# A minibinder and a type III secretion chaperone

The target is a type III secretion system chaperone from Gammaproteobacteria: MLNIIYRLYDALGLEIDGDEPALVIDNELTVYFKESDDCLEMCCPVGPLPTDVSRLYKALQLNYCGPVVLATDAENTVLLALLRFADSCLASELESGLQQLIATTRHLRKTIIES

The starting design is a 66-residue minibinder: SEAERIAAEGTDDEILDRVIESFRNGEYDLVLELLEEAARQHPESSKEFKLALAIMVALIKQKRAQ

Predicted complex (target, then binder):
């Protein structure tokens, strides 16, 4: 489970949102961390889910190109960016993935949500 | 180096405690060295510990970018 992460957050005074630790980036983005069956997941809400077909197709096309997966929440209200890692991942892969998720989310906000 | 010794001698919990202490003191170069040595010396550590290291790198990058 994420006991080490909760201990880190308590020690640094970082906020935990519900049952999931969250990392706030530049007062702008929030990255959530979740463990599931032999998988670690990083999830970053990008923005409101677009309702026009053109933007939805663009999001699907981006899934073809990169390791970051675009998805929606259960209510289809928020566009999500995701990365998943196997238990065997290296610390360097987690670090690189987190930075890539942040960068990708910023790009998506500018190109899909805010444009 | 001090980071190399701490990573070699400490458990994951002790390394994390030292990372937190050094981060609070603004000793970011030491923290980055500790994180690097811990990742190098302990590839068998839990994914939770590895994630904690990645989060600390992200926090330091934010502090330095300001």
């Amino acid at each position: 489970m994420l006991n080490i992460i909760y201990r880190l957050y308590d020690a640094l005074g970082l906020e935990i949102d519900g049952d999931e630790p969250a990392l706030v980036i530049d007062n702008e983005l929030t990255v959530y961390f979740k463990e599931s069956d032999d998988c670690l997941e990083m999830c970053c809400p990008v923005g409101p889910l677009p309702t026009d077909v053109s933007r939805l197709y663009k999001a699907l096309q981006l899934n073809y190109c990169g390791p970051v997966v675009l998805a929606t929440d259960a209510e289809n209200t928020v566009l999500l960016a995701l990365l998943r890692f196997a238990d065997s991942c290296l610390a360097s892969e987690l670090e690189s993935g987190l930075q890539q998720l942040i960068a990708t989310t910023r790009h998506l906000r500018k190109t899909i949500i805010e444009s | 180096s001090e980071a190399e010794r701490i990573a070699a001698e400490g458990t994951d919990d002790e390394i994390l405690d030292r990372v937190i202490e050094s981060f609070r003191n603004g000793e970011y170069d030491l923290v980055l060295e500790l994180l690097e040595e811990a990742a190098r010396q302990h590839p068998e550590s839990s994914k939770e510990f590895k994630l904690a290291l990645a989060i600390m790198v992200a926090l330091i990058k934010q502090k330095r970018a300001q």

The site is a hydrophobic surface with charged edges. Binder helix 2 lies against the target's N-terminal helix, where Asp13 and Asp17 pair with target Arg7. Binder helix 4 sets Leu51 and Ile55 among target Ile5, Leu8, Leu23, Phe33 and Leu40, while Lys47 meets target Glu35 and Asp87.

Every structure and every effect on binding described here is computed, not measured. Target residues are labelled as such, and all others belong to the binder. Each mutant is made from the current lead, initially the starting design, and its mutations are carried forward only if it improves on that lead.

## The hydrophobic core and its flanks

Judged against the starting design, the Leu16→Tyr/Lys47→Tyr/Leu51→Ala mutant has a looser predicted hold on the target. Tyr16 reaches target Ile4, and Tyr47 rests against target Glu35 without the lysine's salt bridges. Ala51 only grazes the pocket of target Ile5, Phe33 and Leu40 that leucine occupied. An underfilled pocket is a plausible cause, although the three effects cannot be separated.

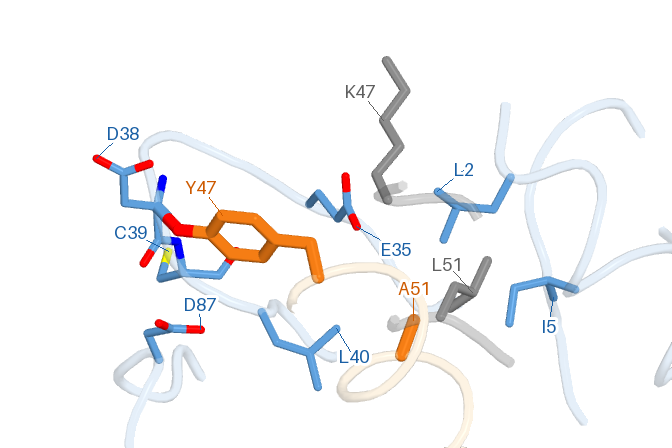
Lys47→Tyr/Leu51→Ala near target Ile5, Glu35, Leu40 and Asp87, with the old binder overlaid on the new pose, old side chains gray, new ones orange and target residues blue. These views use one predicted model apiece and draw its polar contacts as dashes; the description keeps to bonds found in a majority of the models.

For Ile55→Arg, predicted binding is down. Isoleucine lies among target Ile5, Leu8, Leu23 and Phe33. Arginine leaves both leucines and hydrogen-bonds to target Tyr9 and the backbone of target Pro21 and Phe33. These bonds probably fail to repay the cost of taking a charge out of water and into nonpolar surroundings.

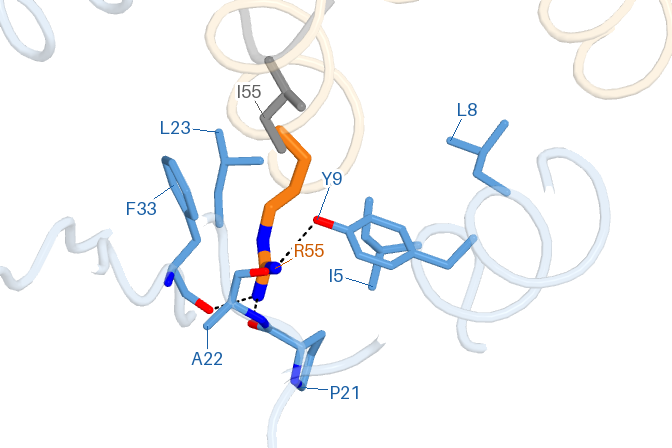
Ile55→Arg among target Ile5, Tyr9, Pro21, Leu23 and Phe33.

The model suggests that Asp13→Glu/Val57→Ile/Gln62→Ala leaves affinity lower than before. In the current lead, Asp13 pairs with target Arg7, Val57 touches target Glu95, and Gln62 bonds to the backbone of target Asp26. The mutant cannot be placed reliably on the target, so its contacts offer no explanation.

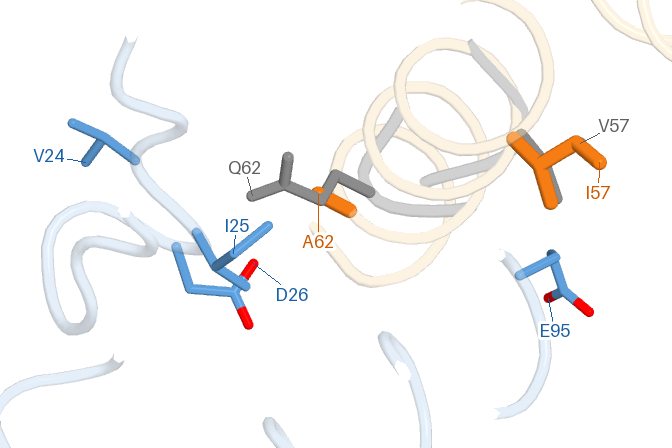
Gln62→Ala and Val57→Ile with target Val24, Ile25, Asp26 and Glu95.

## The acidic rim and neighbouring loops

Against the current lead, the Lys47→Val mutant's modelled hold is far firmer. Lysine forms salt bridges with target Glu35 and Asp87; valine gives them up and nestles against target Leu40 and Asp87. A compact, uncharged side chain seems to suit this rim, perhaps because salt bridges gain little once a long, flexible chain has been immobilized and partly dehydrated. This mutant becomes the current lead.

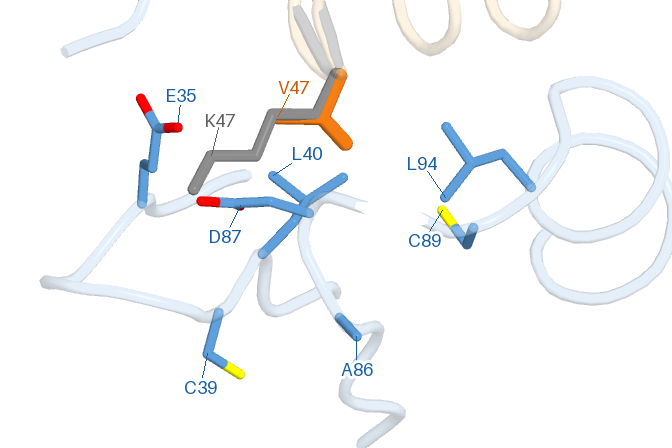
Lys47→Val beside target Glu35, Leu40 and Asp87.

With Lys50→Leu, computed binding falls. Both side chains touch target Ala91, but the hydrogen bond to the backbone of target Cys89 disappears. Leucine has no side-chain donor to offer this loop, which likely accounts for the loss.

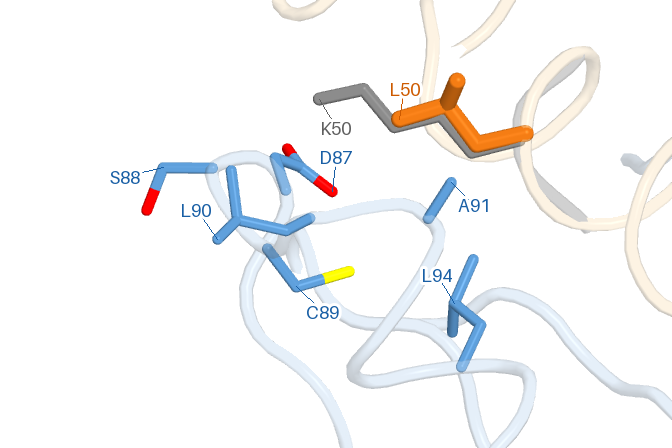
Lys50→Leu beside target Cys89, Leu90 and Ala91.

Val47→Arg is predicted to leave affinity lower. Arginine keeps valine's neighbours, restores the salt bridges to target Glu35 and Asp87, and bonds to the backbone of target Ser36. Richer contacts therefore need not make a better design. As with lysine, the cost of confining a long, charged chain may outweigh them.

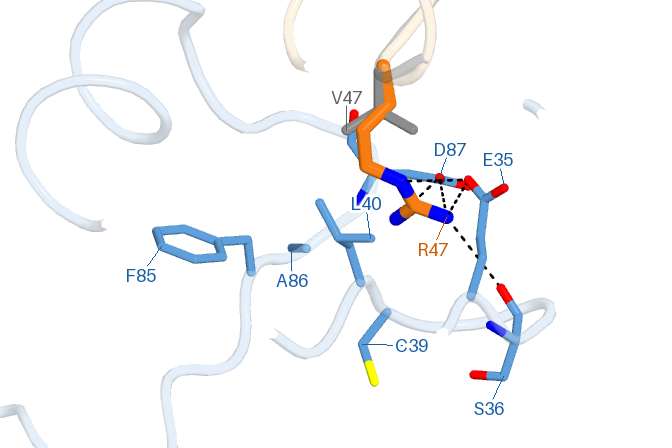
Val47→Arg with target Glu35, Ser36, Leu40 and Asp87.

The Glu48→His mutant's expected hold is about as firm as that of the current lead. Glutamate bonds to the backbone of target Leu2 but sits near the like charge of target Glu35. Histidine bonds to that acid and to the backbone of target Met1, while losing touch with target Leu2 and Ile4. The gains and losses appear to cancel, and Glu48 stays.

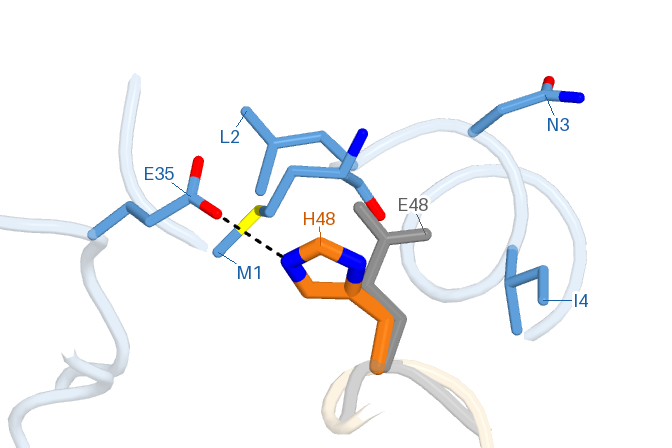
Glu48→His near target Met1, Leu2, Ile4 and Glu35.

## Along the two binding helices

For Arg24→Lys/Leu51→Thr/Gln62→Ala, predicted binding is sharply down. Lys24 preserves the bond to the backbone of target Ala11. Thr51 keeps leucine's neighbours but brings them a smaller, more polar side chain, and Ala62 forfeits the backbone bonds to target Val24 and Asp26. Either of the last two changes could be costly.

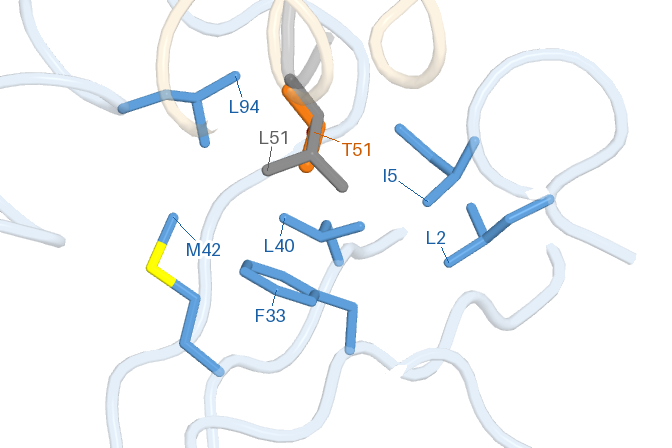
Leu51→Thr among target Ile5, Phe33 and Leu40.

The model suggests that Leu53→His/Lys61→Arg raises affinity. Leu53 only brushes target Ala91, whereas histidine hydrogen-bonds to target Glu95. Arg61, like the lysine, hardly reaches target Gln99. Elsewhere, Asp12 and Leu16 settle against the target's N-terminal helix, and Val47 loses contact with target Leu40. The new bond is an attractive explanation, though neither mutation is tested alone. Both join Val47 in the current lead.

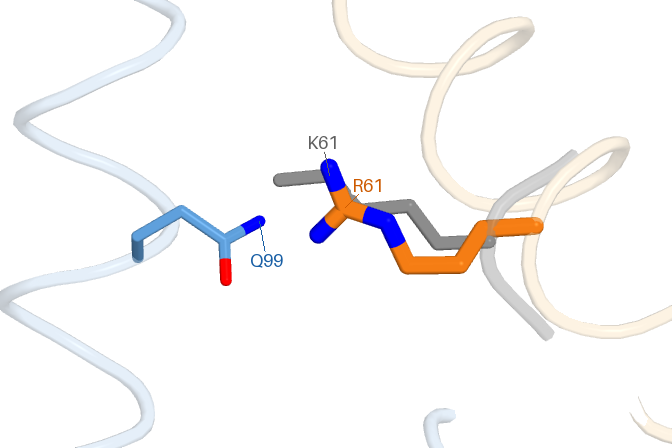
Lys61→Arg near target Gln99.

Compared with that lead, Phe23→Met/Leu51→Lys/Ile55→Tyr gives a far looser modelled hold. Met23 keeps the contact with target Leu12, and Tyr55 adds a bond to the backbone of target Pro21. Lys51 finds salt bridges with target Glu20 and Glu35, yet still occupies leucine's nonpolar pocket. Charge and extra bulk in the core probably cost more than the new polar contacts return.

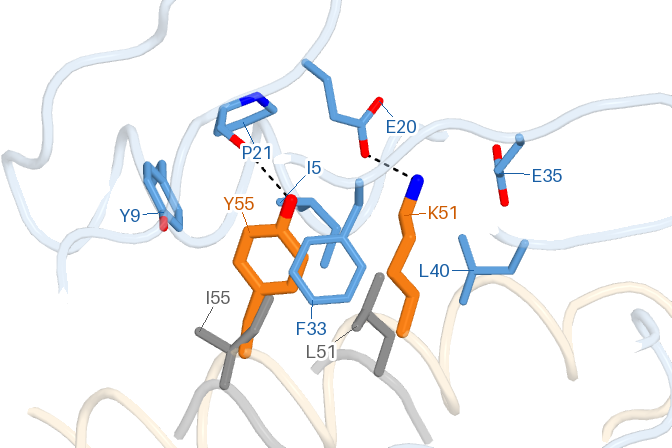
Leu51→Lys/Ile55→Tyr with target Ile5, Glu20, Pro21, Phe33 and Glu35.

With Asp13→Pro/Glu48→Phe/Ala54→Ile, computed binding drops steeply. In the current lead, Glu48 bonds to the backbone of target Asn3, Ile4 and Ile5, apparently capping the exposed amides at the start of that helix. Phenylalanine cannot do this. Pro13 also loses the salt bridge to target Arg7, and although Ile54 reaches target Leu94, the bond from His53 to target Glu95 is gone. Any of these losses may contribute.

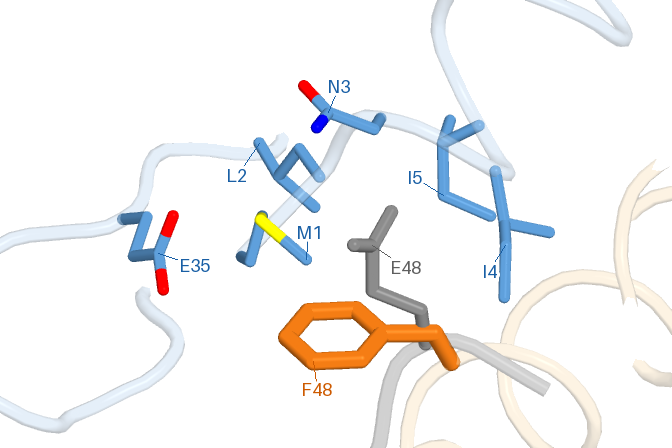
Glu48→Phe beside target Met1 through Ile5 and Glu35.

Leu16→Gln/Glu48→Gln/Leu59→Val is expected to leave affinity much lower. Gln16 loses contact with target Leu8, and the shorter Val59 scarcely reaches target Leu23. Gln48 still bonds to the target's N-terminal backbone, but no longer at target Ile5, and it lacks the negative charge that suits the start of a helix. Thinner packing and a weaker cap may both matter.

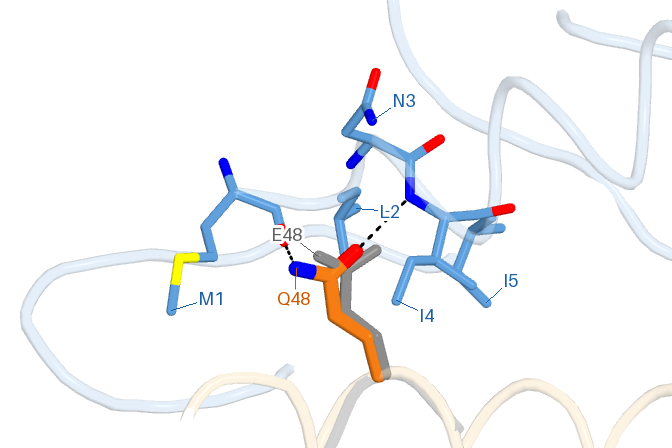
Glu48→Gln beside target Met1 through Ile5.

Judged against the current lead, the Phe23→Tyr/Ala58→Val/Lys63→Ala mutant's predicted hold is firmer. Tyr23 stays on target Leu12, and position 63 makes no lasting contact before or after. Val58 rests on target Leu23, which alanine only skimmed. Better filling against this strand may explain the gain, though it is not isolated, and contacts from Ala54 to target Glu95 and from Gln62 to target Ile25 lapse. All three mutations are carried forward.

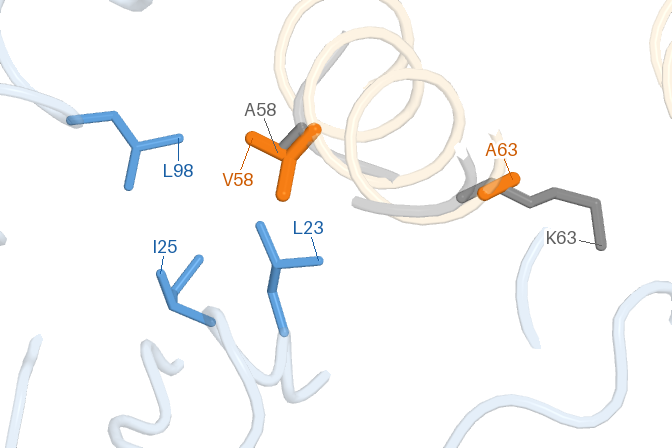
Ala58→Val/Lys63→Ala with target Leu23, Ile25 and Leu98.

## The target's N-terminus and the adjoining pocket

For Glu48→Met/Arg61→Ala, modelled binding is down. Methionine lies against target Met1, Leu2 and Ile4 but makes none of glutamate's backbone bonds. Ala61 gives up only a glancing contact with target Gln99, while Gln62 loses its bond to target Asp26. The missing cap is the likeliest cause, without being the only candidate.

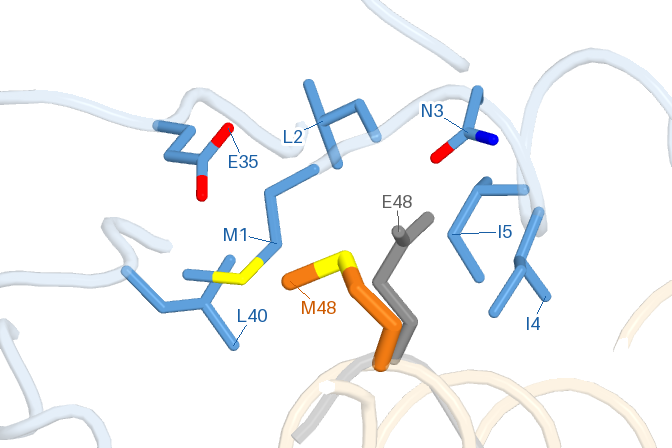
Glu48→Met near target Met1 through Ile5, Glu35 and Leu40.

The model suggests that Asp12→Trp/Leu51→Ile leaves affinity far lower than before. Trp12 stays on target Ile4 and adds target Arg7, while Ile51 has the same neighbours as leucine. Asp13 no longer lies closely against target Arg7, and Glu48 loses its bond to target Ile5. These modest shifts do not readily explain so large a drop; isoleucine's branching or tryptophan's bulk may disturb the fit.

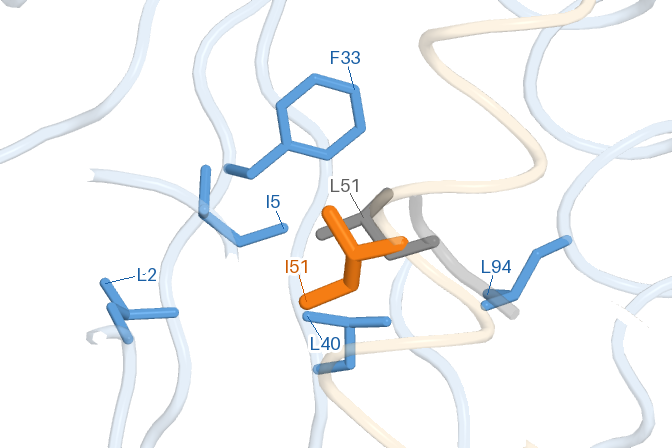
Leu51→Ile among target Ile5, Phe33, Leu40 and Leu94.

Beside the current lead, the Glu48→Ile/Leu51→Ile/Arg61→His mutant has a much looser computed hold. Ile48 offers only nonpolar contact in place of the capping bonds, Ile51 again keeps leucine's neighbours, and His61 has no stable partner. Farther along, Leu59 leaves target Leu23 and Gln62 loses its bond to target Val24. The contacts cannot apportion the loss among the mutations.

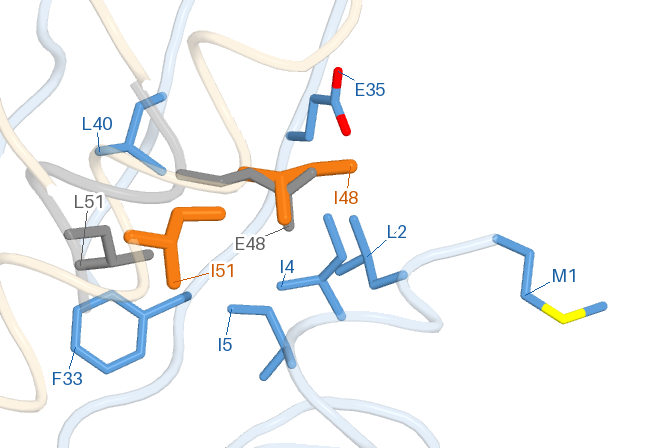
Glu48→Ile/Leu51→Ile with target Leu2, Ile4, Ile5, Phe33 and Leu40.

With Tyr23→Phe/Ala52→Leu, predicted binding falls sharply. Position 23 returns to its original residue and still touches target Leu12. Leu52 presses against target Ile5 and Leu8, which alanine merely grazed, while Glu48 loses its bonds to target Ile4 and Ile5 and Met56 parts from target Leu12. The larger side chain may act as a wedge between the helices.

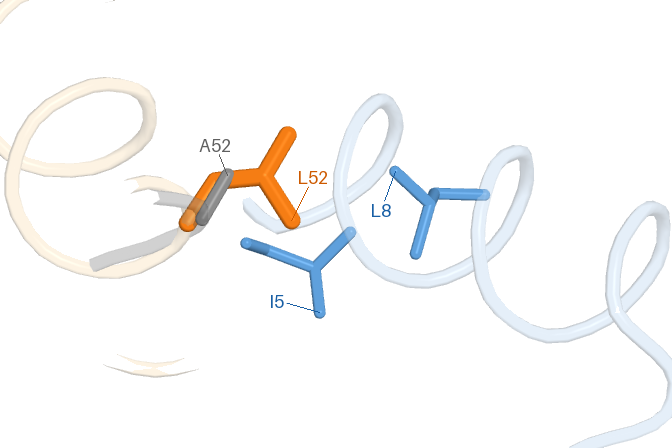
Ala52→Leu against target Ile5 and Leu8.

Glu48→Ile alone is predicted to leave affinity far lower. Isoleucine touches target Met1, Leu2, Ile4 and Ile5, but the bonds to the backbone of target Asn3, Ile4 and Ile5 vanish. With the mutation isolated, the inference is stronger that nonpolar contact cannot replace hydrogen bonding at this helix end.

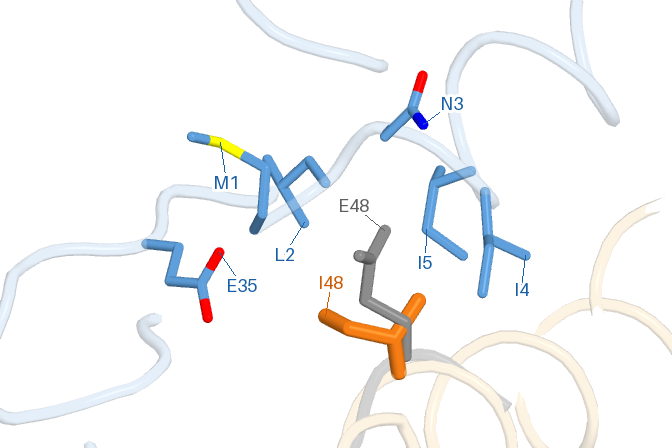
Glu48→Ile beside target Met1 through Ile5 and Glu35.

## The interface as a whole

The best design carries Phe23→Tyr/Lys47→Val/Leu53→His/Ala58→Val/Lys61→Arg/Lys63→Ala. Its interface is modelled with confidence, and it is predicted to bind far better than the starting design.

Its sequence is: SEAERIAAEGTDDEILDRVIESYRNGEYDLVLELLEEAARQHPESSVEFKLAHAIMVVLIRQARAQ

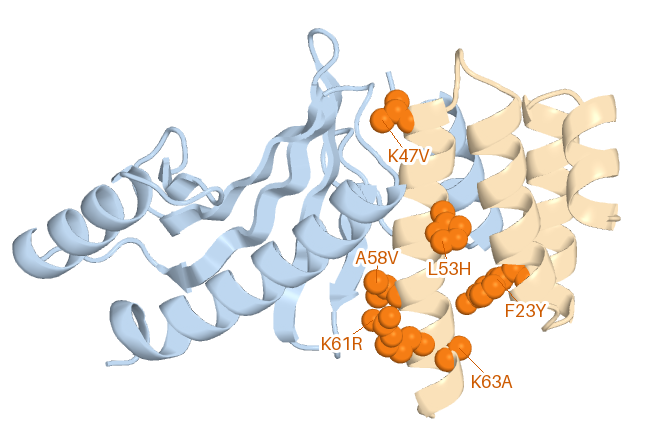
The final complex, with the target pale blue, the binder pale orange and the side chains that differ from the start as orange spheres.

The predictions favor an aliphatic core on helix 4, with Leu51 and Ile55 against target Ile5 and Phe33, and Val58 and Leu59 covering target Leu23. At the acidic rim they prefer compact valine at position 47 to lysine or arginine. On helix 2, the favored design lays Leu16, Ile20 and Tyr23 along the target's N-terminal helix and pairs Asp13 with target Arg7.

Around the core, they favor polar side chains that bond to the target's backbone. Single mutations support Lys50 and a hydrogen-bonding residue at position 48, where glutamate is retained and histidine does about as well in an earlier lead. Support for Gln62, and for the bond from His53 to the side chain of target Glu95, comes only from combined mutations.

The predictions disfavor nonpolar replacements at positions 48 and 50, and long positive side chains at 47 and 55, even when these add contacts. Less directly, they argue against enlarging Ala52 or replacing Leu51 with a smaller, polar, charged or differently branched residue.